# Designing an antibody Fv against bacterial ribosomal protein bS20

The target was the bacterial small ribosomal subunit protein bS20.

Target sequence (residues cited without a prefix): MANHKSAEKRNRQSQDRRIRNRINRTRMRNAIKAVDAAIVEGSQETAQELLMKAVPVIAKTASKGTIHKKNASRKVSRLTKRVNKMQVVA

Starting Fv (heavy chain H: and light chain L:, each numbered sequentially): VH: QVQLEQSGAEVKKPGSSVKVSCKASGPDSIFPSISWVRQAPGQGLEWMGRIFLFFSVTNYAQKFQGRVTFTADKSTATSYMELRSLKSEDTAVYYCARMGPKEPNSGLDVWGLGTTVTVSS VL: DIVMTQSPLSLPVIPGEPASISCRSSQSLVYSNGNNMLDWYLQKPGQSPQLLIYLASRRASGVPDRFSGSGSGTDFTLTISRVEAEDVGVYYCLQRIRPDLRTFGGGTKLEIK

Computed backbone of the complex, before any changes:
């Protein structure tokens, strides 16, 4: 009786966690895609604006436990480097 | 095969505004960058600006700054273009188009059918 | 401002023969990664524009290989190796080197003689 109820509770918590992680990962992925689109289009000013909006989304994904903090820092660092290397040839 | 469905034709008076919708449908319609392009009768194509749907970050062509507003509703995959203070010169077909999602940036690879806006007194 | 100049304005062709359309930019379209930020579109009669070539030379999905793009910097060419009747319409180049200014060329109307 007690083992059955504890197992059901763990199952619900596991399913809830999986759903939250999928939502958070998808939100992070979309944020990165937005920055990537501006980088690929050659819009440095727009890419910088989108990066400023994407960084907190990536950081929140780590703070919610969906990804490790090291992974979030690496994603931010790599994305920031790509945006900073953009230039418009005059 | 993603499709961009635009709202129907509109007839407007000078000084009014128009709001055109652009709804993405079909597979892989999850996060486009949507551009707005217009074409006056017998004329070429004119880029008005674009919106990055996820954050609603916009870039407007300078000619339209202050007169145009792009908005988006992520839950319905719908973008909107509102053009204010309409003049007869704004009579045109208004297209929405998405920037292709694959690397490298593949240009405007999907276009709506266009929305005819006629401005006349 | 970036001025895009297309030539010719009108291009009558005989089916089966080649055609070339020129697009010139008042400024270099070379981005820092080496890409030429120039696309080509076709608008067939009564239709929306469709993408043909992106980044000067890359063919969009589903576009026949008789269409090719070339050029760099300020001078670009769209070539159709063998014109077919379905190729009629108005061809536009688009520059996208800057985020707040995209400029279409004035268009080239391709017609069958």
């Amino acid at each position: 009786m007690a083992n059955h109820k504890s197992a059901e509770k763990r199952n619900r918590q596991s399913q809830d966690r999986r759903i939250r992680n999928r939502i958070n990962r998808t939100r992070m992925r979309n944020a990165i895609k937005a920055v990537d689109a501006a980088i690929v289009e050659g819009s440095q000013e727009t890419a910088q604006e989108l990066l400023m909006k994407a960084v907190p989304v990536i950081a929140k994904t780590a703070s919610k436990g969906t990804i490790h903090k090291k992974n979030a820092s690496r994603k931010v660092s790599r994305l920031t480097k790509r945006v900073n290397k953009m230039q418009v040839v005059a | 095969q993603v499709q961009l469905e635009q709202s129907g034709a509109e007839v407007k008076k000078p000084g009014s505004s128009v709001k055109v919708s652009c709804k993405a449908s079909g597979p892989d319609s999850i996060f486009p960058s949507i551009s707005w392009v217009r074409q006056a009768p017998g004329q070429g194509l004119e880029w008005m600006g674009r919106i990055f749907l996820f954050f609603s970050v916009t870039n407007y062509a300078q000619k339209f700054q202050g007169r145009v507003t792009f908005t988006a509703d992520k839950s319905t995959a719908t973008s909107y273009m509102e053009l204010r203070s309409l003049k007869s010169e704004d009579t045109a077909v208004y297209y929405c188009a998405r920037m292709g999602p694959k690397e490298p940036n593949s240009g405007l690879d999907v276009w709506g059918l266009g929305t005819t806006v006629t401005v006349s007194s | 401002d970036i001025v895009m100049t297309q030539s010719p304005l009108s291009l009558p062709v005989i089916p089966g023969e080649p055609a070339s359309i020129s697009c010139r930019s008042s400024q270099s379209l070379v981005y820092s990664n080496g890409n030429n930020m120039l696309d080509w579109y076709l608008q067939k009669p009564g239709q929306s524009p469709q993408l043909l070539i992106y980044l000067a030379s890359r063919r969009a999905s589903g576009v026949p290989d008789r269409f090719s793009g070339s050029g760099s910097g300020t001078d670009f060419t769209l070539t159709i190796s063998r014109v077919e009747a379905e190729d009629v319409g108005v061809y536009y180049c688009l520059q996208r080197i800057r985020p707040d200014l995209r400029t279409f060329g004035g268009g080239t109307k391709l017609e069958i003689k």

Nothing was tested in the laboratory, so every structure and every effect on binding described here is a model's prediction.

## The CDR3 loops

The first variant changed H:asparagine 105 to tryptophan in CDR-H3 and L:isoleucine 97 to phenylalanine in CDR-L3. The asparagine had rested against Val40, while the isoleucine had no consistent contact with the target. The pair was predicted to be helpful and became the baseline, the best design so far. H:Trp105 spread across Asp36, Ala37 and Val40, L:Phe97 found no regular partner, and L:Tyr31 gained a hydrogen bond to the Gly42 backbone. A broad ring plausibly covered this partly nonpolar helical surface better than a small amide, although neither edit was tested alone.

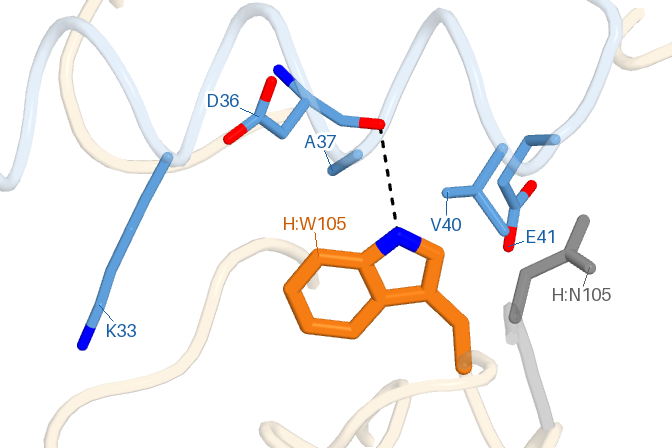
H:asparagine 105 to tryptophan beside Asp36, Ala37 and Val40, with the old side chain in gray, the new one in orange and target residues in blue. Throughout, dashed lines are the polar contacts of just the one model drawn; the text counts only contacts that most of the models share.

## CDR-H2 and its neighbors

The next variant changed H:arginine 50 to phenylalanine, at a CDR-H2 position that formed a salt bridge with Glu41. This edit was predicted to be very harmful. The model could no longer place the Fv reliably on the target. Phenylalanine has bulk but no charge, so the loss of a partner for the Glu41 carboxylate was the likely cause.

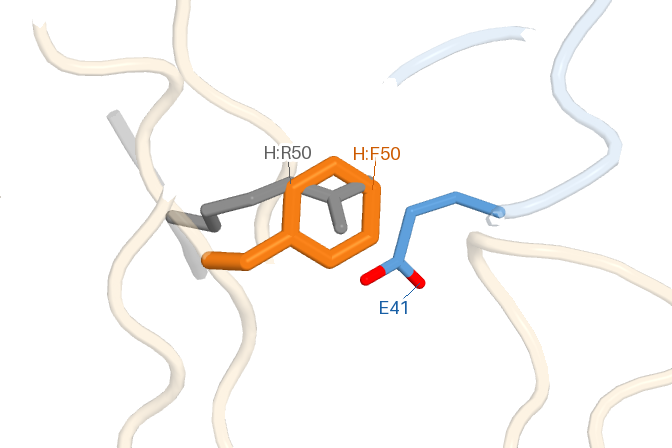
H:arginine 50 to phenylalanine, shown with Glu41.

Back on the baseline, H:arginine 50 to glycine was combined with H:phenylalanine 55 to leucine. The arginine had paired with Glu41, and the ring had lain among Ala31, Ala34, Leu50, Lys53, Ala54 and Val57. The combination was predicted to be strongly harmful, and no dependable complex emerged. Losing the salt bridge might have been enough, so the cost of the smaller leucine remained unknown.

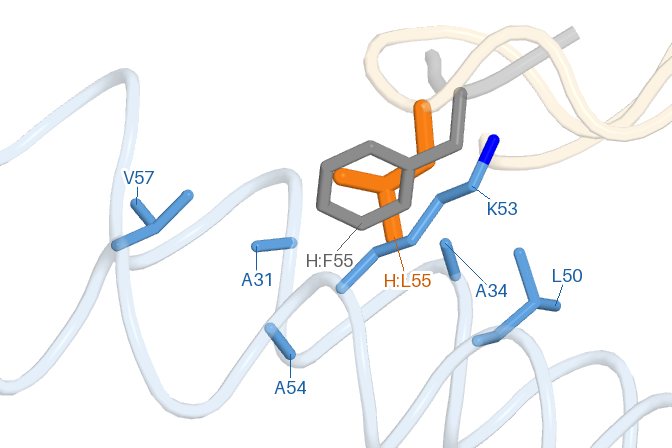
H:phenylalanine 55 to leucine among Ala31, Ala34, Leu50, Lys53, Ala54 and Val57.

Another variant changed H:asparagine 59 to tyrosine and H:tryptophan 105 to tyrosine. The asparagine had hydrogen-bonded to Thr46, and the tryptophan had covered Asp36, Ala37 and Val40. These edits were predicted to be harmful, and the baseline stood. Yet H:Tyr59 kept the hydrogen bond and also leaned on Thr46, while H:Tyr105 reached the same residues as tryptophan. The contacts did not explain the decline.

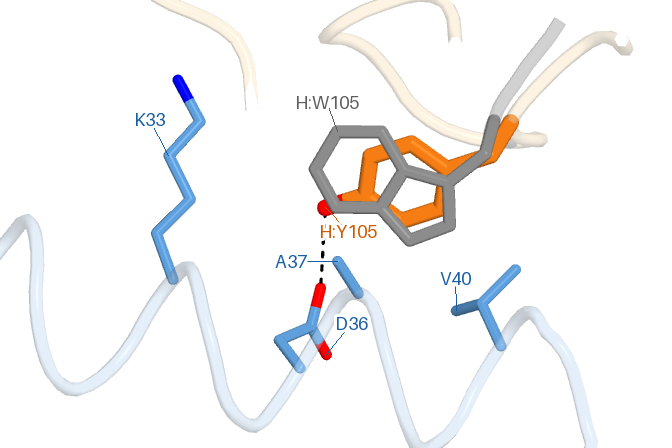
H:tryptophan 105 to tyrosine near Lys33, Asp36, Ala37 and Val40.

H:arginine 50 to glutamate was then paired with L:arginine 96 to valine in CDR-L3. The heavy-chain arginine had bridged to Glu41, which the light-chain arginine only grazed. The variant was predicted to be severely harmful. Its position on the target became uncertain, probably because it removed positive charge around Glu41 and put a repelling carboxylate there.

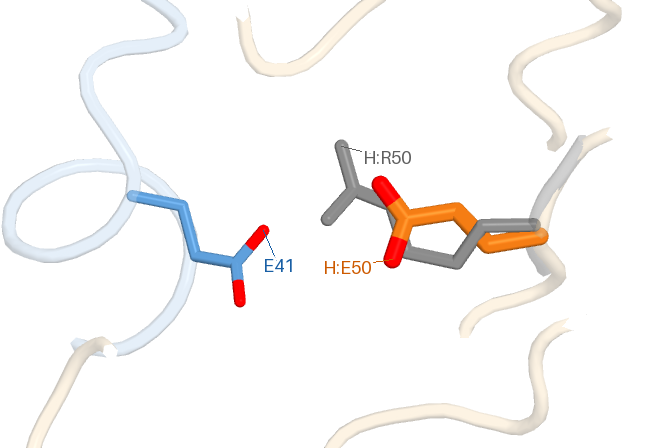
H:arginine 50 to glutamate beside Glu41, with the variant overlaid on the earlier design's pose.

Farther along CDR-H2 came H:phenylalanine 54 to asparagine, together with H:valine 57 to asparagine. The ring had touched Arg27, Asn30 and Ala31, and the valine had met Glu49, Leu50 and Lys53. Together the edits were predicted to be very harmful, leaving no trustworthy binding arrangement. The amides may have replaced nonpolar contact without finding good hydrogen bonds, but their separate effects could not be told apart.

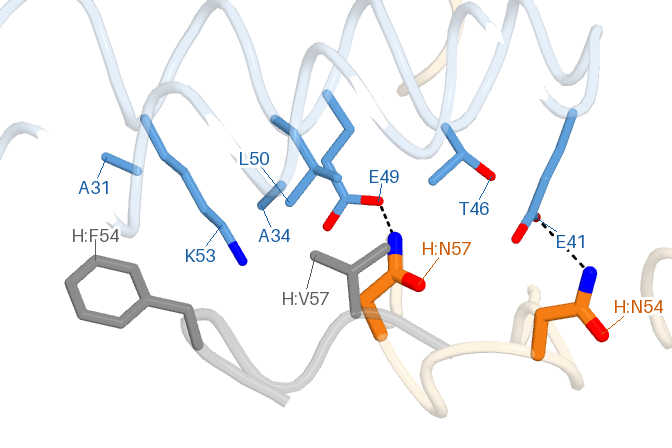
H:valine 57 to asparagine and H:phenylalanine 54 to asparagine, shown with target residues including Ala31, Glu49, Leu50 and Lys53.

The following variant changed H:phenylalanine 55 to glycine and L:phenylalanine 97 to arginine. The first ring had occupied the patch around Ala34, Leu50 and Val57, whereas the second had no lasting target contact. This pair was predicted to be highly harmful, and the model failed to settle on a complex. Glycine would leave the hydrophobic patch uncovered and loosen the loop, which seemed the likelier explanation, though the arginine could have contributed.

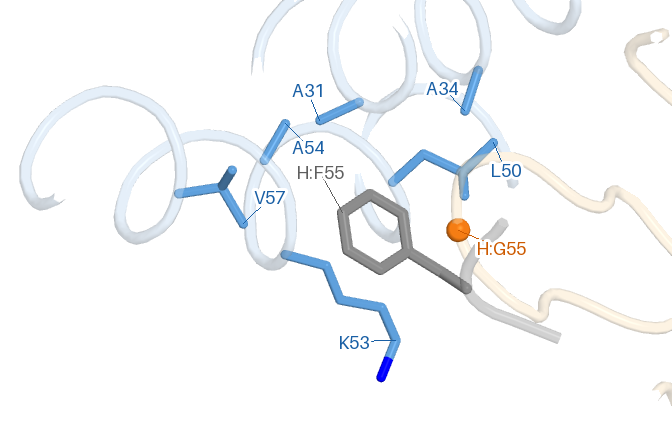
H:phenylalanine 55 to glycine near Ala34, Leu50 and Val57, with the variant overlaid on the earlier design's pose.

A single edit, H:phenylalanine 54 to lysine, replaced the ring beside Arg27, Asn30 and Ala31. It was predicted to be very harmful. No reliable contacts could be assigned. A long, positively charged side chain may have been repelled by Arg27 and the basic stretch around it, so the result did not establish that a ring was required.

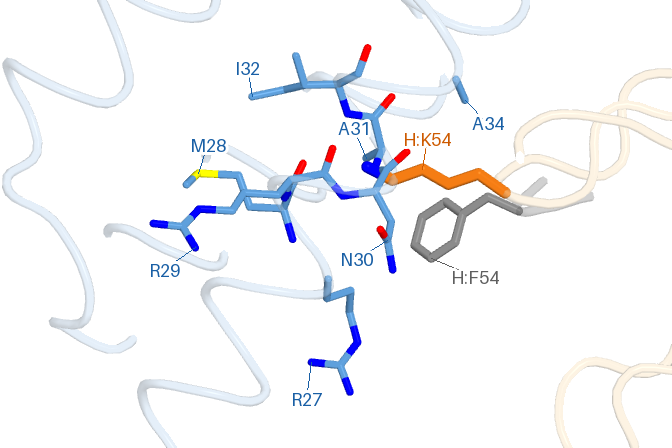
H:phenylalanine 54 to lysine near Arg27, Asn30 and Ala31, with the variant overlaid on the earlier design's pose.

Next, H:phenylalanine 52 to isoleucine accompanied H:phenylalanine 54 to methionine. H:Phe52 had sat against Ala37, Ala38, Thr46 and Leu50, and H:Phe54 against Arg27, Asn30 and Ala31. The variant was predicted to be strongly harmful, with the docking left in doubt. Both replacements were hydrophobic, which suggested that shape also mattered. Branched isoleucine might fit poorly where a flat ring had lain, although neither edit could be blamed alone.

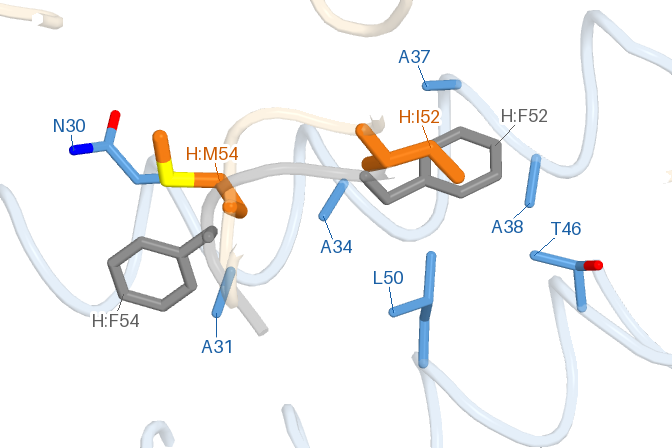
H:phenylalanine 52 to isoleucine and H:phenylalanine 54 to methionine, shown with Asn30, Ala31, Ala37, Ala38, Thr46 and Leu50.

H:phenylalanine 55 to arginine, made by itself, replaced the ring that spanned Ala31 and Ala34 on one helix and Leu50, Lys53, Ala54 and Val57 on another. The change was predicted to be severely harmful. The model again found no convincing placement. Burying a charge in a mostly nonpolar site, with Lys53 nearby, was probably costly.

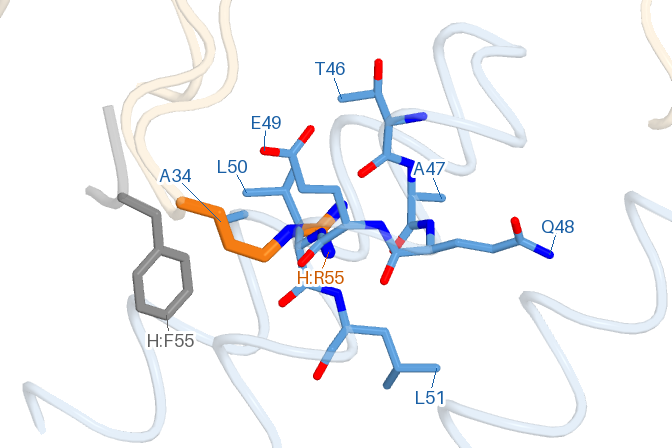
H:phenylalanine 55 to arginine near Ala34, Glu49 and Leu50, with the variant overlaid on the earlier design's pose.

## CDR-H2 and CDR-L1

One variant combined H:phenylalanine 54 to serine with L:tyrosine 31 to leucine in CDR-L1. The phenylalanine had contacted Arg27, Asn30 and Ala31, while the tyrosine had touched Gly42 and hydrogen-bonded to its backbone. The edits were predicted to be harmless, but with no clear gain they were not kept.

H:Ser54 hydrogen-bonded to the Asn30 backbone, L:Leu31 lay against Glu41 and Gly42, and H:Trp105 gained a hydrogen bond to Asp36. Meanwhile H:Phe52 lost Ala37, and H:Phe55 lost Ala34 and Leu50. The new bonds may have offset the lost packing. In this pairing at least, H:54 did not need a ring.

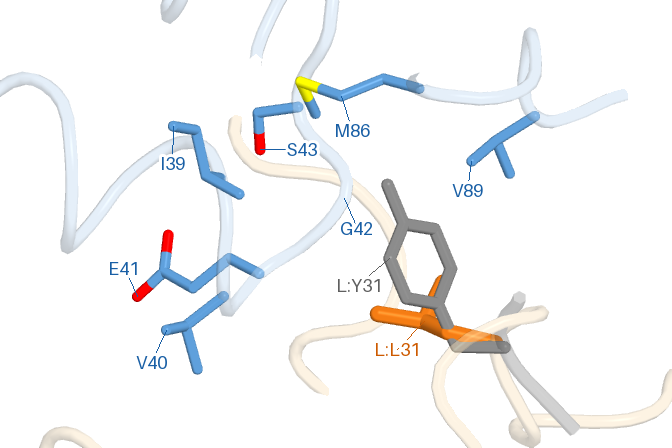
L:tyrosine 31 to leucine near Val40, Glu41, Gly42 and Ser43.

H:phenylalanine 52 to tyrosine was tried with H:valine 57 to histidine. The former residue had contacted Ala37, Ala38, Thr46 and Leu50, and the latter Glu49, Leu50 and Lys53. This variant was predicted to be harmless too, and the baseline stayed unchanged. H:Tyr52 preserved the ring's contacts and added a hydrogen bond to Glu41. H:His57 met Thr46, Glu49 and Leu50 and hydrogen-bonded to Glu49, but no longer reached Lys53, and L:Tyr31 lost its bond to Gly42. Retaining a ring at H:52 probably preserved the fit, while the extra hydrogen bonds brought no net benefit.

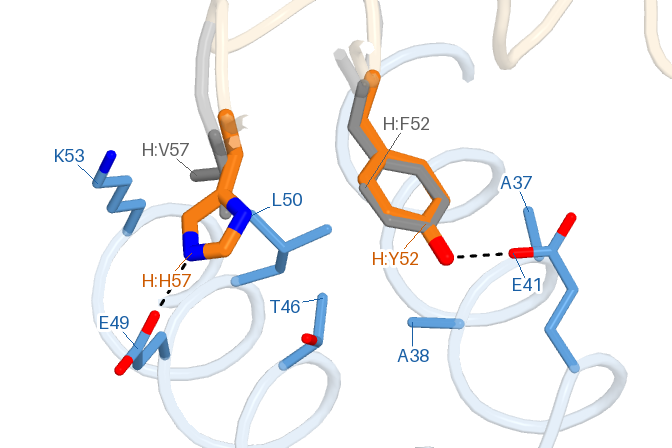
H:phenylalanine 52 to tyrosine and H:valine 57 to histidine, shown with Ala37, Ala38, Glu41, Thr46, Glu49 and Leu50.

## Around Glu41 and CDR-H1

In CDR-L3, L:arginine 102 to tryptophan replaced a residue that formed its own salt bridge with Glu41. The edit was predicted to be helpful and was carried into a new baseline. L:Trp102 lay against Glu41, H:Ser33 gained a hydrogen bond to that glutamate, and L:Tyr31 lost its bond to Gly42. With H:Arg50 still supplying charge, a large ring may have enclosed Glu41 better than a flexible arginine did. Salt bridges to the same residue were evidently not equally valuable.

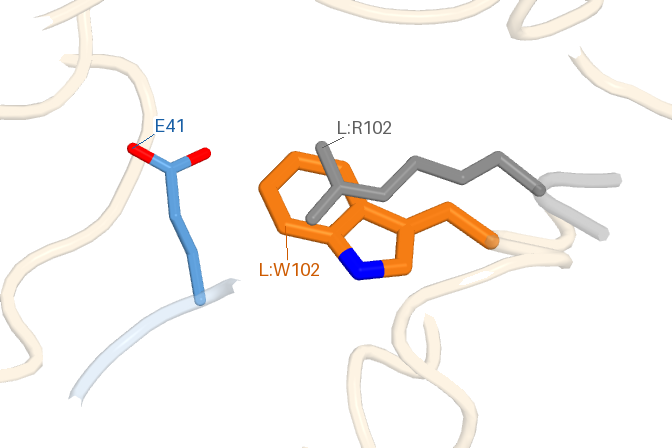
L:arginine 102 to tryptophan beside Glu41.

On that baseline, H:isoleucine 30 to alanine in CDR-H1 was combined with H:methionine 99 to arginine in CDR-H3. The isoleucine had just brushed Asn30, and the methionine had rested on Glu41. The pair was predicted to be helpful, and both edits entered the baseline. H:Ala30 made no consistent contact, whereas H:Arg99 touched Val40 and formed a salt bridge with Glu41. L:Pro99 also gained contact with Val89. Arginine seemed well suited here, offering a nonpolar stem to the valine and a charged tip to the glutamate.

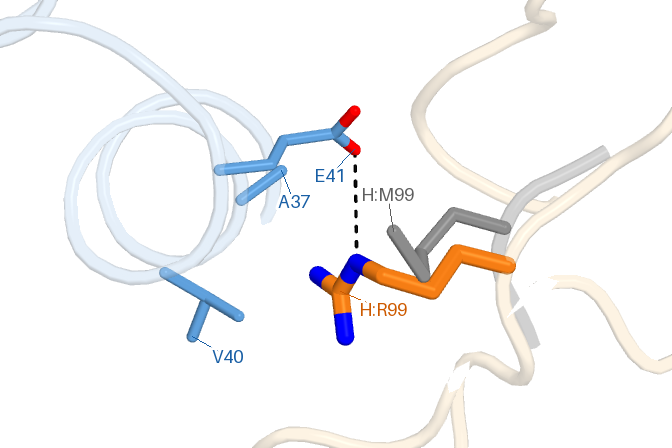
H:methionine 99 to arginine near Ala37, Val40 and Glu41.

The edit H:alanine 30 to isoleucine then restored the original residue where alanine had made no regular contact. The reversal was predicted to be harmless, and the baseline kept alanine. Isoleucine did not engage the target consistently either. Because this variant retained H:Arg99, it pointed to the arginine as the source of the preceding gain.

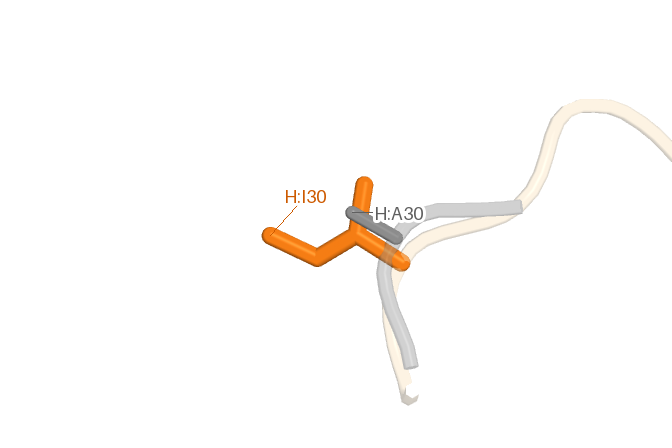
H:alanine 30 to isoleucine, with no target residue close enough to be drawn.

H:arginine 50 to alanine was paired with H:valine 57 to proline. The arginine now lay against Glu41, binding both its carboxylate and its backbone, while the valine touched Glu49, Leu50 and Lys53. The variant was predicted to be very harmful and yielded no credible complex. H:Arg99 did not rescue it, consistent with a particular need for H:Arg50, although proline might also have distorted the strand.

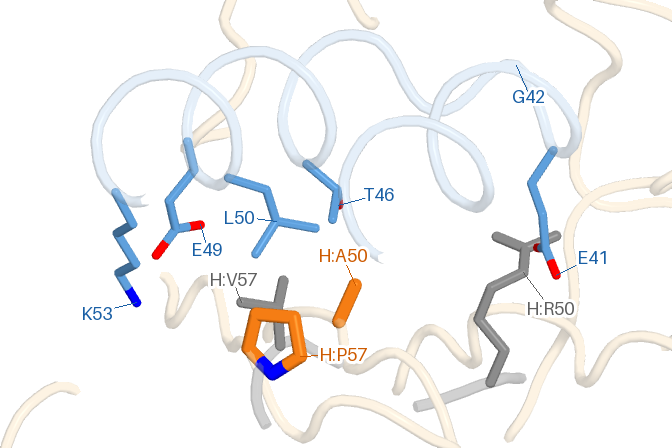
H:valine 57 to proline and H:arginine 50 to alanine, shown with Glu41, Thr46, Glu49, Leu50 and Lys53.

## The whole interface

The best design carried H:Ala30, H:Arg99, H:Trp105, L:Phe97 and L:Trp102. It was predicted to be a large improvement on the start, and its interface was modelled with confidence. In it, H:Trp105 retained contact with Val40, L:Phe97, L:Arg98 and L:Pro99 met Val89, and L:Tyr31 and L:Ser32 met Gln87.

Best design: VH: QVQLEQSGAEVKKPGSSVKVSCKASGPDSAFPSISWVRQAPGQGLEWMGRIFLFFSVTNYAQKFQGRVTFTADKSTATSYMELRSLKSEDTAVYYCARRGPKEPWSGLDVWGLGTTVTVSS VL: DIVMTQSPLSLPVIPGEPASISCRSSQSLVYSNGNNMLDWYLQKPGQSPQLLIYLASRRASGVPDRFSGSGSGTDFTLTISRVEAEDVGVYYCLQRFRPDLWTFGGGTKLEIK

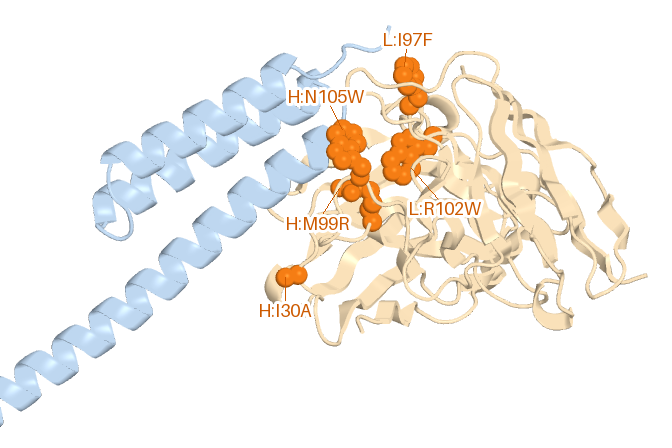
The whole final complex, with the target in pale blue, the binder in pale orange and side chains that differ from the start as orange spheres.

The predictions favored a binder that surrounded Glu41 with both charge and close packing: arginines at H:50 and H:99, tryptophan at L:102, and a hydrogen bond from H:Ser33. Every variant lacking H:Arg50 fared far worse.

On the neighboring helices, they favored phenylalanine at H:55 over the patch around Ala34, Leu50 and Val57, and an aromatic ring at H:52 against Ala37, Ala38, Thr46 and Leu50. Tryptophan at H:105 beside Val40 and asparagine at H:59 beside Thr46 were also preferred, though only tested in pairs of edits. H:54 accepted phenylalanine or serine, and H:57 valine or histidine, each alternative alongside another edit, while H:30 mattered little.

The predictions argued against removing or reversing the charge at H:50, against positive side chains at H:54 or H:55, and against assuming that more contacts or hydrogen bonds alone would make a better design.